Substitutions in a minibinder directed at a Cercospora AA1-like domain-containing protein

The target was an AA1-like domain-containing protein from Cercospora, or possibly one domain of it, with the sequence: MLSLKPTTAILTTLLATSTQALYFRLSPFTTTSNYSPTESHTVTFTINNPDAVFEQGGSYPRTCNITWNGCTPPPCWTSCNDDGLSPAYYARVLPSSSSNNKFSPETFTLGVEEYYVYRNSARNNATIYISEGQNGYACSRGEGQSTTCGFPEGTTSDLTATYSVPSRDNVCAY

The starting design was an 81-residue minibinder: QALKPLEDLPPRDVLEYARRNSRHGIRYVRANMPDTPEGKQALADLQALEREVEKALRSPDLAAALERVKKLAREIQKRSR

The site consisted mostly of target loops, with some strand residues such as R62, T63 and Y115. The binder's N-terminal loop lay along target residues Y60 to T63, and its first helix met F54, Y60, S86, P87 and Y118. Its second helix touched target V117, while its third ran from D82, D83 and G84 to Y115 and V117. All structures and binding changes described here were computational predictions rather than observations. Each candidate was made from, and compared with, the best design up to that point, termed the parent sequence.

The substitution E7→Y, in the binder's N-terminal loop, greatly underperformed the starting design in silico. E7 had formed a salt bridge with target R62 and hydrogen bonds to N81 and the T63 backbone. With tyrosine, the binder could not be placed reliably, suggesting that a bulky, neutral ring could not replace the carboxylate in this polar network.

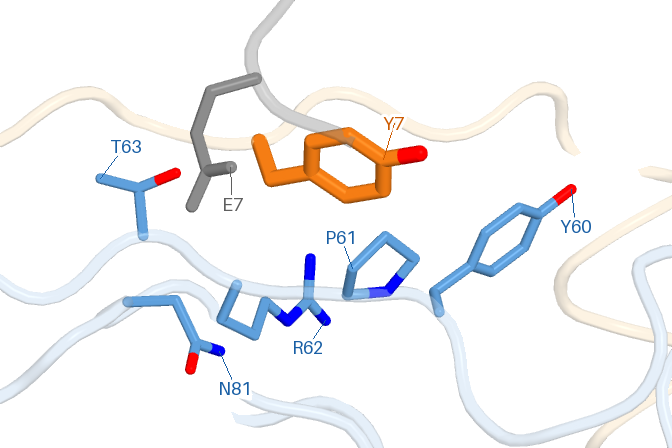
Binder E7→Y, with the old side chain in gray, the new one in orange, and target Y60, P61, R62, T63 and N81 in blue. The close-ups each come from a single predicted structure, whose polar contacts are dashed; the text counts only contacts that most of the models share.

A candidate combining K4→Y and R81→F in the terminal loops with N21→M in helix 1 underperformed by a wide margin. N21 had rested against target F54 and hydrogen-bonded to the S86 backbone, whereas K4 and R81 only grazed the target. No dependable complex emerged. Losing the polar side chain at 21 was a plausible cause, although the substitutions were not separated.

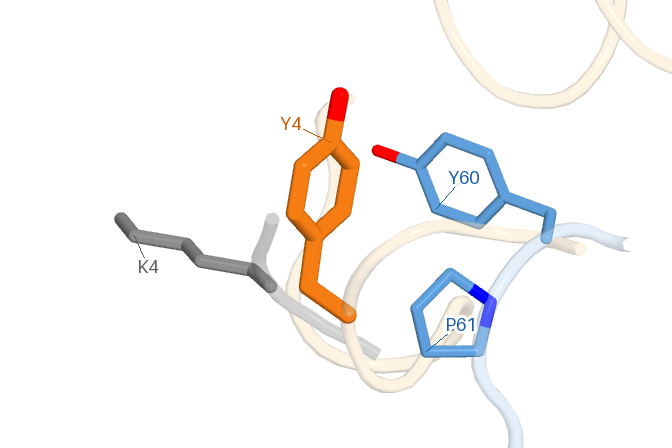
Binder K4→Y, overlaid on the earlier design's pose, beside target Y60 and P61.

With N21→D and H24→Y in helix 1 and Q77→H in helix 3, the candidate outperformed the parent sequence in silico. H77 kept the glutamine's contact with target Y115, reached V117 and hydrogen-bonded to Y90, as suits a ring that can both pack and make polar contacts. Y24 stayed against target F54 without the histidine's hydrogen bond, and D21 only brushed S86. Elsewhere, binder E7 exchanged its hydrogen bond to target N81 for one to T63, and the S80 backbone bonded to target Y115, while binder Y28 and L46 parted from Y118 and V117, respectively. H77 offered the most visible explanation but was not tested alone. All three substitutions were carried forward.

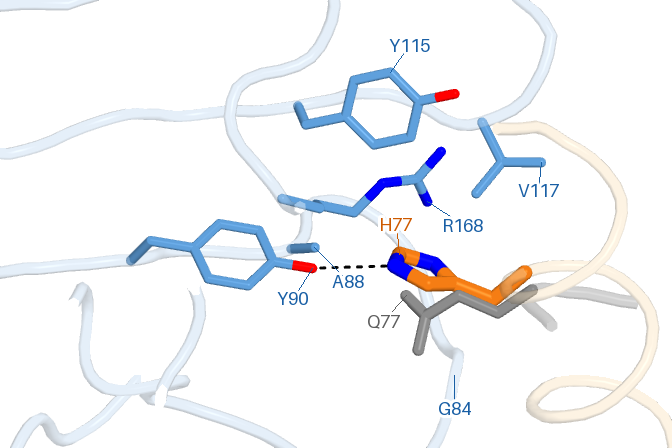
Binder Q77→H among target residues including Y90, Y115 and V117.

Introducing Y24→F and Y28→W in helix 1 with D45→N in helix 2 gave a candidate that underperformed the new parent sequence. Binder positions 24 and 28 still lay against target F54 and R119, respectively, position 45 still had no stable partner, and Y17 gained contact with target S86. These contacts did not explain the decline.

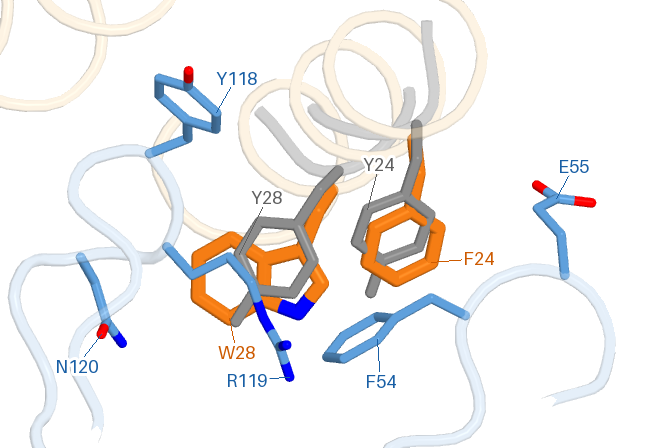
Binder Y28→W and Y24→F with target F54, E55, Y118, R119 and N120.

The helix 1 pair V14→P and R27→E underperformed severely in silico. V14 had lightly touched target L85, and R27 had formed a salt bridge with target E55; afterwards, no binding arrangement was clearly defined. Proline may have distorted the helix, and glutamate may have been repelled by E55.

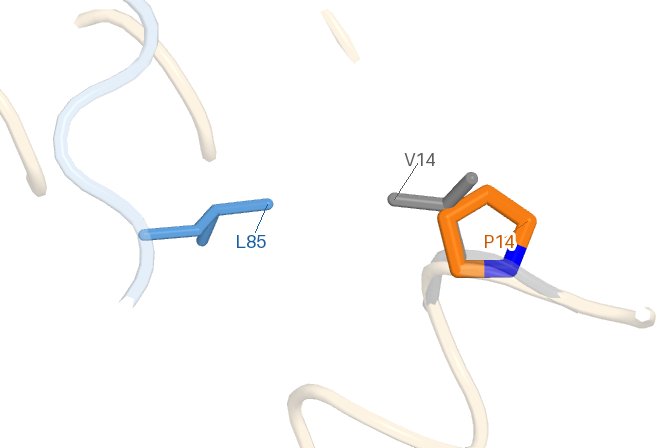
Binder V14→P, superimposed on the earlier design's pose, near target L85.

Changing helix 1 through Y17→S, R20→Y and D21→H produced a candidate that greatly underperformed. Y17 had lain against target Q56 and Y60 and hydrogen-bonded to the S86 backbone, while R20 and D21 made only marginal contacts. The candidate had no credible placement. Serine presumably lacked the tyrosine's reach and surface, though the other substitutions may have contributed.

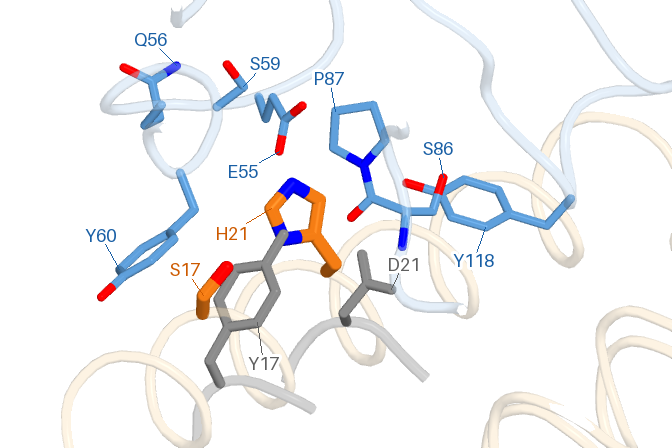
Binder D21→H and Y17→S with target residues including Q56, Y60, S86 and P87.

On its own, A18→P in helix 1 heavily underperformed the parent sequence. Alanine had scarcely contacted target L85, yet its replacement left the complex uncertain. Because proline lacks the amide hydrogen needed within a helix, the likely cause was a disturbed backbone next to binder Y17.

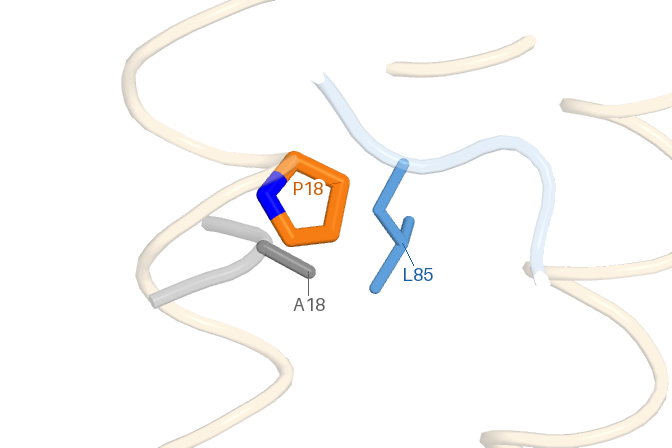
Binder A18→P beside target L85.

The candidate carrying R20→H in helix 1 and A73→T in helix 3 underperformed sharply in silico. Where arginine had skimmed target Q56, histidine settled against F54, and binder Y24 lost its own contact with that ring. T73 remained on target G84, while binder E7 lost a hydrogen bond to T63 and approached the like-charged D83. Competition for F54 and crowding at G84 were both possible causes.

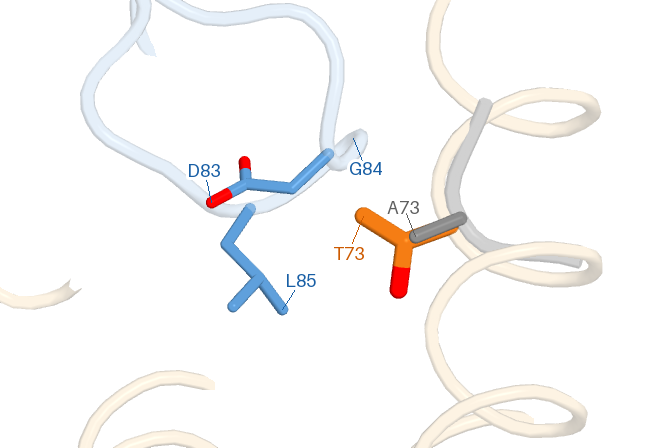
Binder A73→T with target D83, G84 and L85.

R27→Y, in helix 1, roughly matched the parent sequence and was not retained. The salt bridge to target E55 disappeared, and tyrosine found no lasting partner, while binder Y28 replaced L46 against target Y118. That salt bridge therefore seemed dispensable, pointing to proline or charge reversal as the problem in the earlier pairing of V14→P with R27→E.

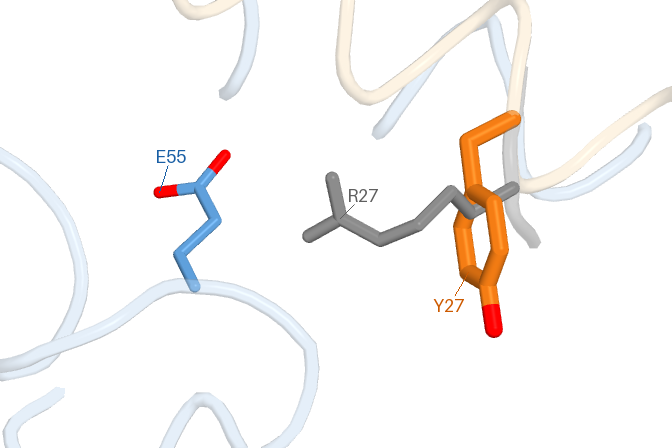
Binder R27→Y and target E55.

When D21→Y was made alone in helix 1, the candidate underperformed by a large margin. Aspartate had only just reached target S86, but with tyrosine no trustworthy pose was found. The position appeared unsuited to a large ring, despite making little direct contact.

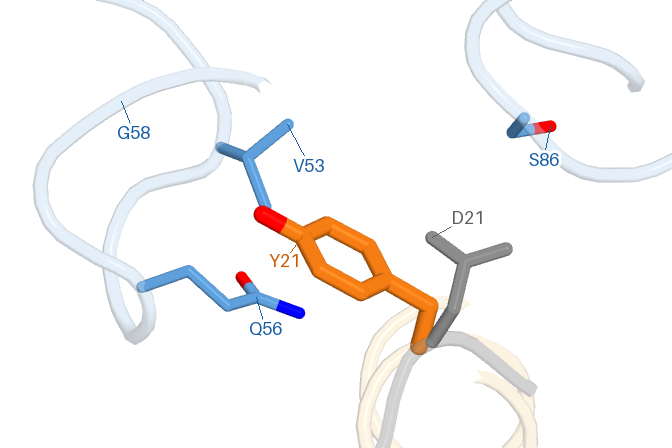
Binder D21→Y, laid over the earlier design's pose, with target V53, Q56, G58 and S86.

The terminal-loop substitutions L6→M and R81→Q performed about level with the parent sequence in silico. Methionine preserved leucine's packing against target Y60 and R62 and its backbone hydrogen bond with P61, but not its contact with L85. Q81 removed a positive charge near target R168. Binder Y28 and V29 gained contact with target Y118, and E7 lost its salt bridge to R62. Gains and losses may have cancelled, and neither substitution was kept.

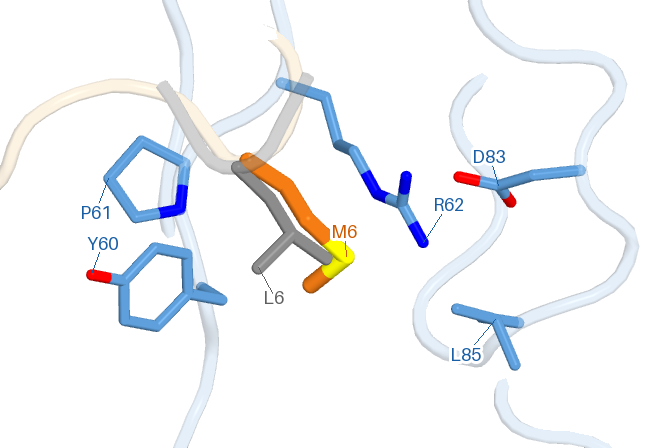
Binder L6→M among target Y60, P61, R62, D83 and L85.

Pairing L6→F in the N-terminal loop with R20→F in helix 1 gave a candidate that greatly underperformed. F6 retained the leucine's contacts. Position 20 moved from the edge of target Q56 onto F54 and E55, and binder Y24 again lost F54. The parallel with R20→H suggested that a ring at 20 disturbed helix 1 packing, although neither case was isolated.

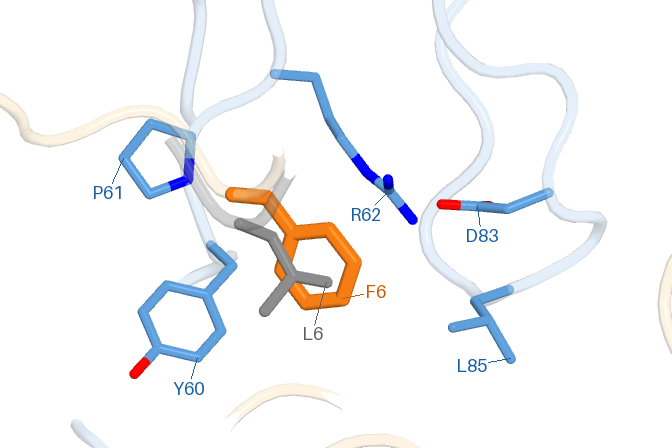
Binder L6→F among target Y60, P61, R62, D83 and L85.

Together, L9→M in the N-terminal loop, D21→L in helix 1 and D45→Y in helix 2 underperformed severely. L9 had rested on target Y60, D21 had grazed S86, and D45 had no regular partner. The candidate could not be positioned with confidence, consistent with the other larger or less polar residues tried at 21, though not attributable to that position alone.

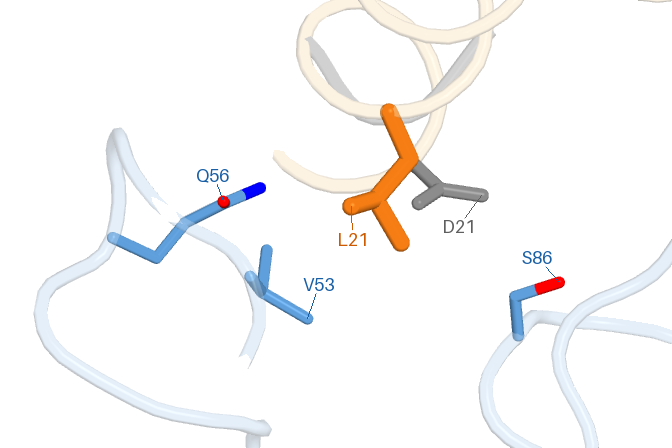
Binder D21→L, overlaid on the earlier design's pose, with target V53, Q56 and S86.

In helix 3, A73→N underperformed the parent sequence in silico. Asparagine kept alanine's contact with target G84 and added L85, but binder E7 lost a hydrogen bond to T63, as it had in the threonine candidate. Glycine lets a helix approach closely, and a side chain larger than alanine probably compromised that fit.

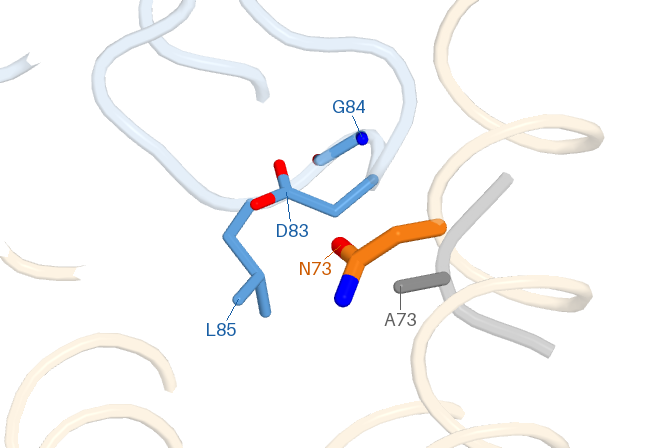
Binder A73→N with target D83, G84 and L85.

A candidate with Y17→T in helix 1 and I76→Y in helix 3 underperformed heavily. In the parent sequence, Y17 had engaged target Q56, Y60 and S86, and I76 had lain against Y118. As with serine at 17, no reliable complex resulted, which again implicated loss of the tyrosine, although added bulk at 76 could also have been responsible.

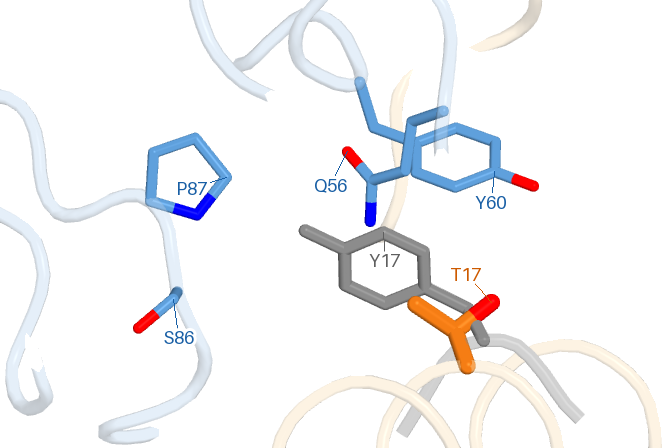
Binder Y17→T with target Q56, Y60, S86 and P87.

The combination of V53→A in helix 2 and S80→N in helix 3 outperformed the parent sequence in silico. S80 had hydrogen-bonded through its backbone to target Y115. In a shifted pose, N80 packed against Y115 and N120, hydrogen-bonded to N120, and bonded through its backbone to R123. Binder E7 traded a hydrogen bond to target T63 for one to N81, and Y17 and Y28 gained packing against target S86 and Y118, respectively. The longer amide plausibly reached partners that serine could not. Binder position 53 had no persistent target contact before or after, but an indirect effect remained possible. Both substitutions entered the parent sequence.

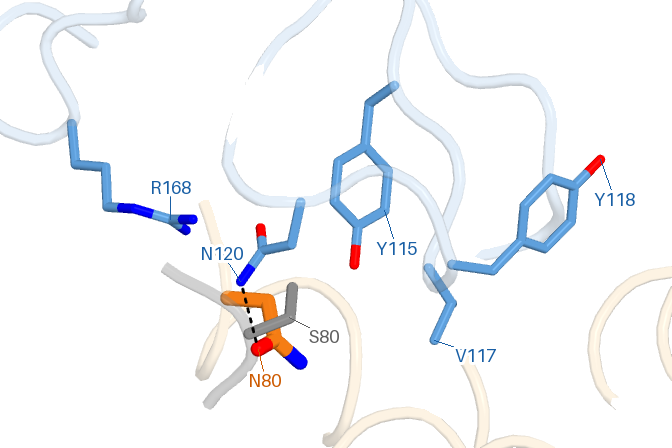
Binder S80→N with target Y115, V117, Y118, N120 and R168.

Made together in the N-terminal loop, L6→A and E7→I underperformed by a wide margin. L6 had packed against target Y60, R62 and L85, and E7 had made polar contacts with R62, T63 and N81. No convincing pose remained, presumably because hydrophobic surface and the carboxylate were removed at once.

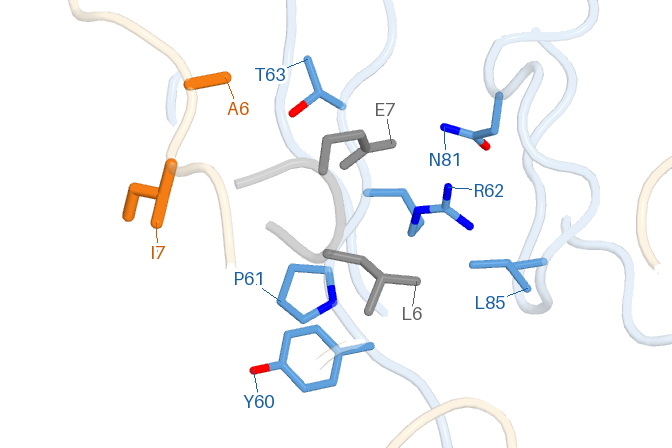
Binder E7→I and L6→A, superimposed on the earlier design's pose, with target Y60, P61, R62, T63, N81 and L85.

The helix 1 substitution A18→V outperformed the parent sequence in silico and was retained. Alanine had no consistent target contact in that parent, whereas valine lightly touched L85, and binder R20 gained a salt bridge with target E55. A little more hydrophobic bulk may have adjusted how the helix sat, although so light a contact was only a partial explanation.

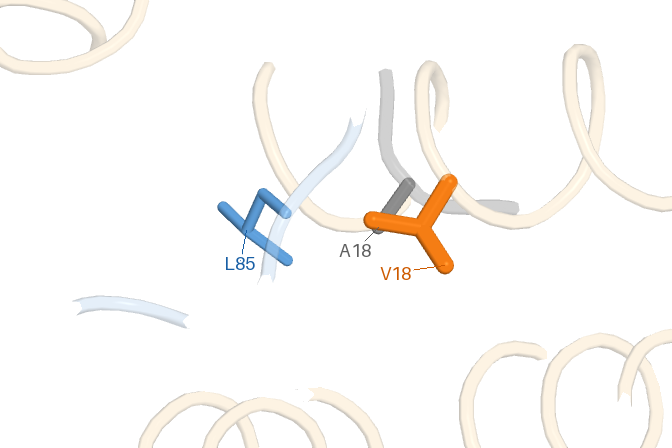
Binder A18→V beside target L85.

The best design overall carried A18→V, N21→D, H24→Y, V53→A, Q77→H and S80→N. It far outperformed the starting design in silico and had a confidently predicted interface. Its sequence was: QALKPLEDLPPRDVLEYVRRDSRYGIRYVRANMPDTPEGKQALADLQALEREAEKALRSPDLAAALERVKKLAREIHKRNR

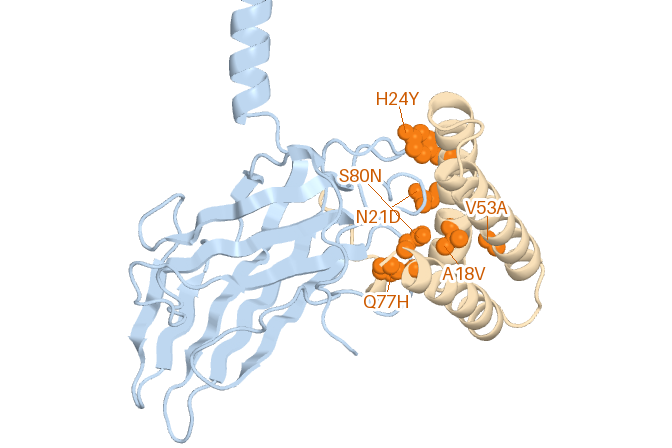
The final complex, with the target in pale blue, the binder in pale orange, and side chains differing from the start as orange spheres.

Taken together, the predictions favored a binder that held this target through its N-terminal loop and its first and third helices. In the loop, hydrophobic L3, L6 and L9 covered the target's Y60 to R62 segment, with methionine apparently tolerated at 6, while glutamate at 7 engaged R62, T63 and N81. In helix 1, they favored tyrosine at 17 against target F54, Y60 and S86, valine at 18 near L85, and arginine at 20 opposite E55. A short polar residue suited position 21, where aspartate ultimately hydrogen-bonded to target Y118, a ring also contacted by binder Y24, Y28, V29 and, from helix 2, L46.

In helix 3, the favored design placed K70 and R74 against the target's acidic D82 and D83 patch, a small alanine at 73 against G84, and aliphatic I76 against V117. Positions 77 and 80 held side chains able both to pack against target Y115 and to hydrogen-bond, histidine to Y90 and asparagine to N120. Single substitutions argued against tyrosine at 7 or 21, proline at 18 and asparagine at 73. With less certainty, because the substitutions came in combination, the predictions also favored avoiding rings at 20, hydrophobic residues at 7 or 21, and short side chains at 17.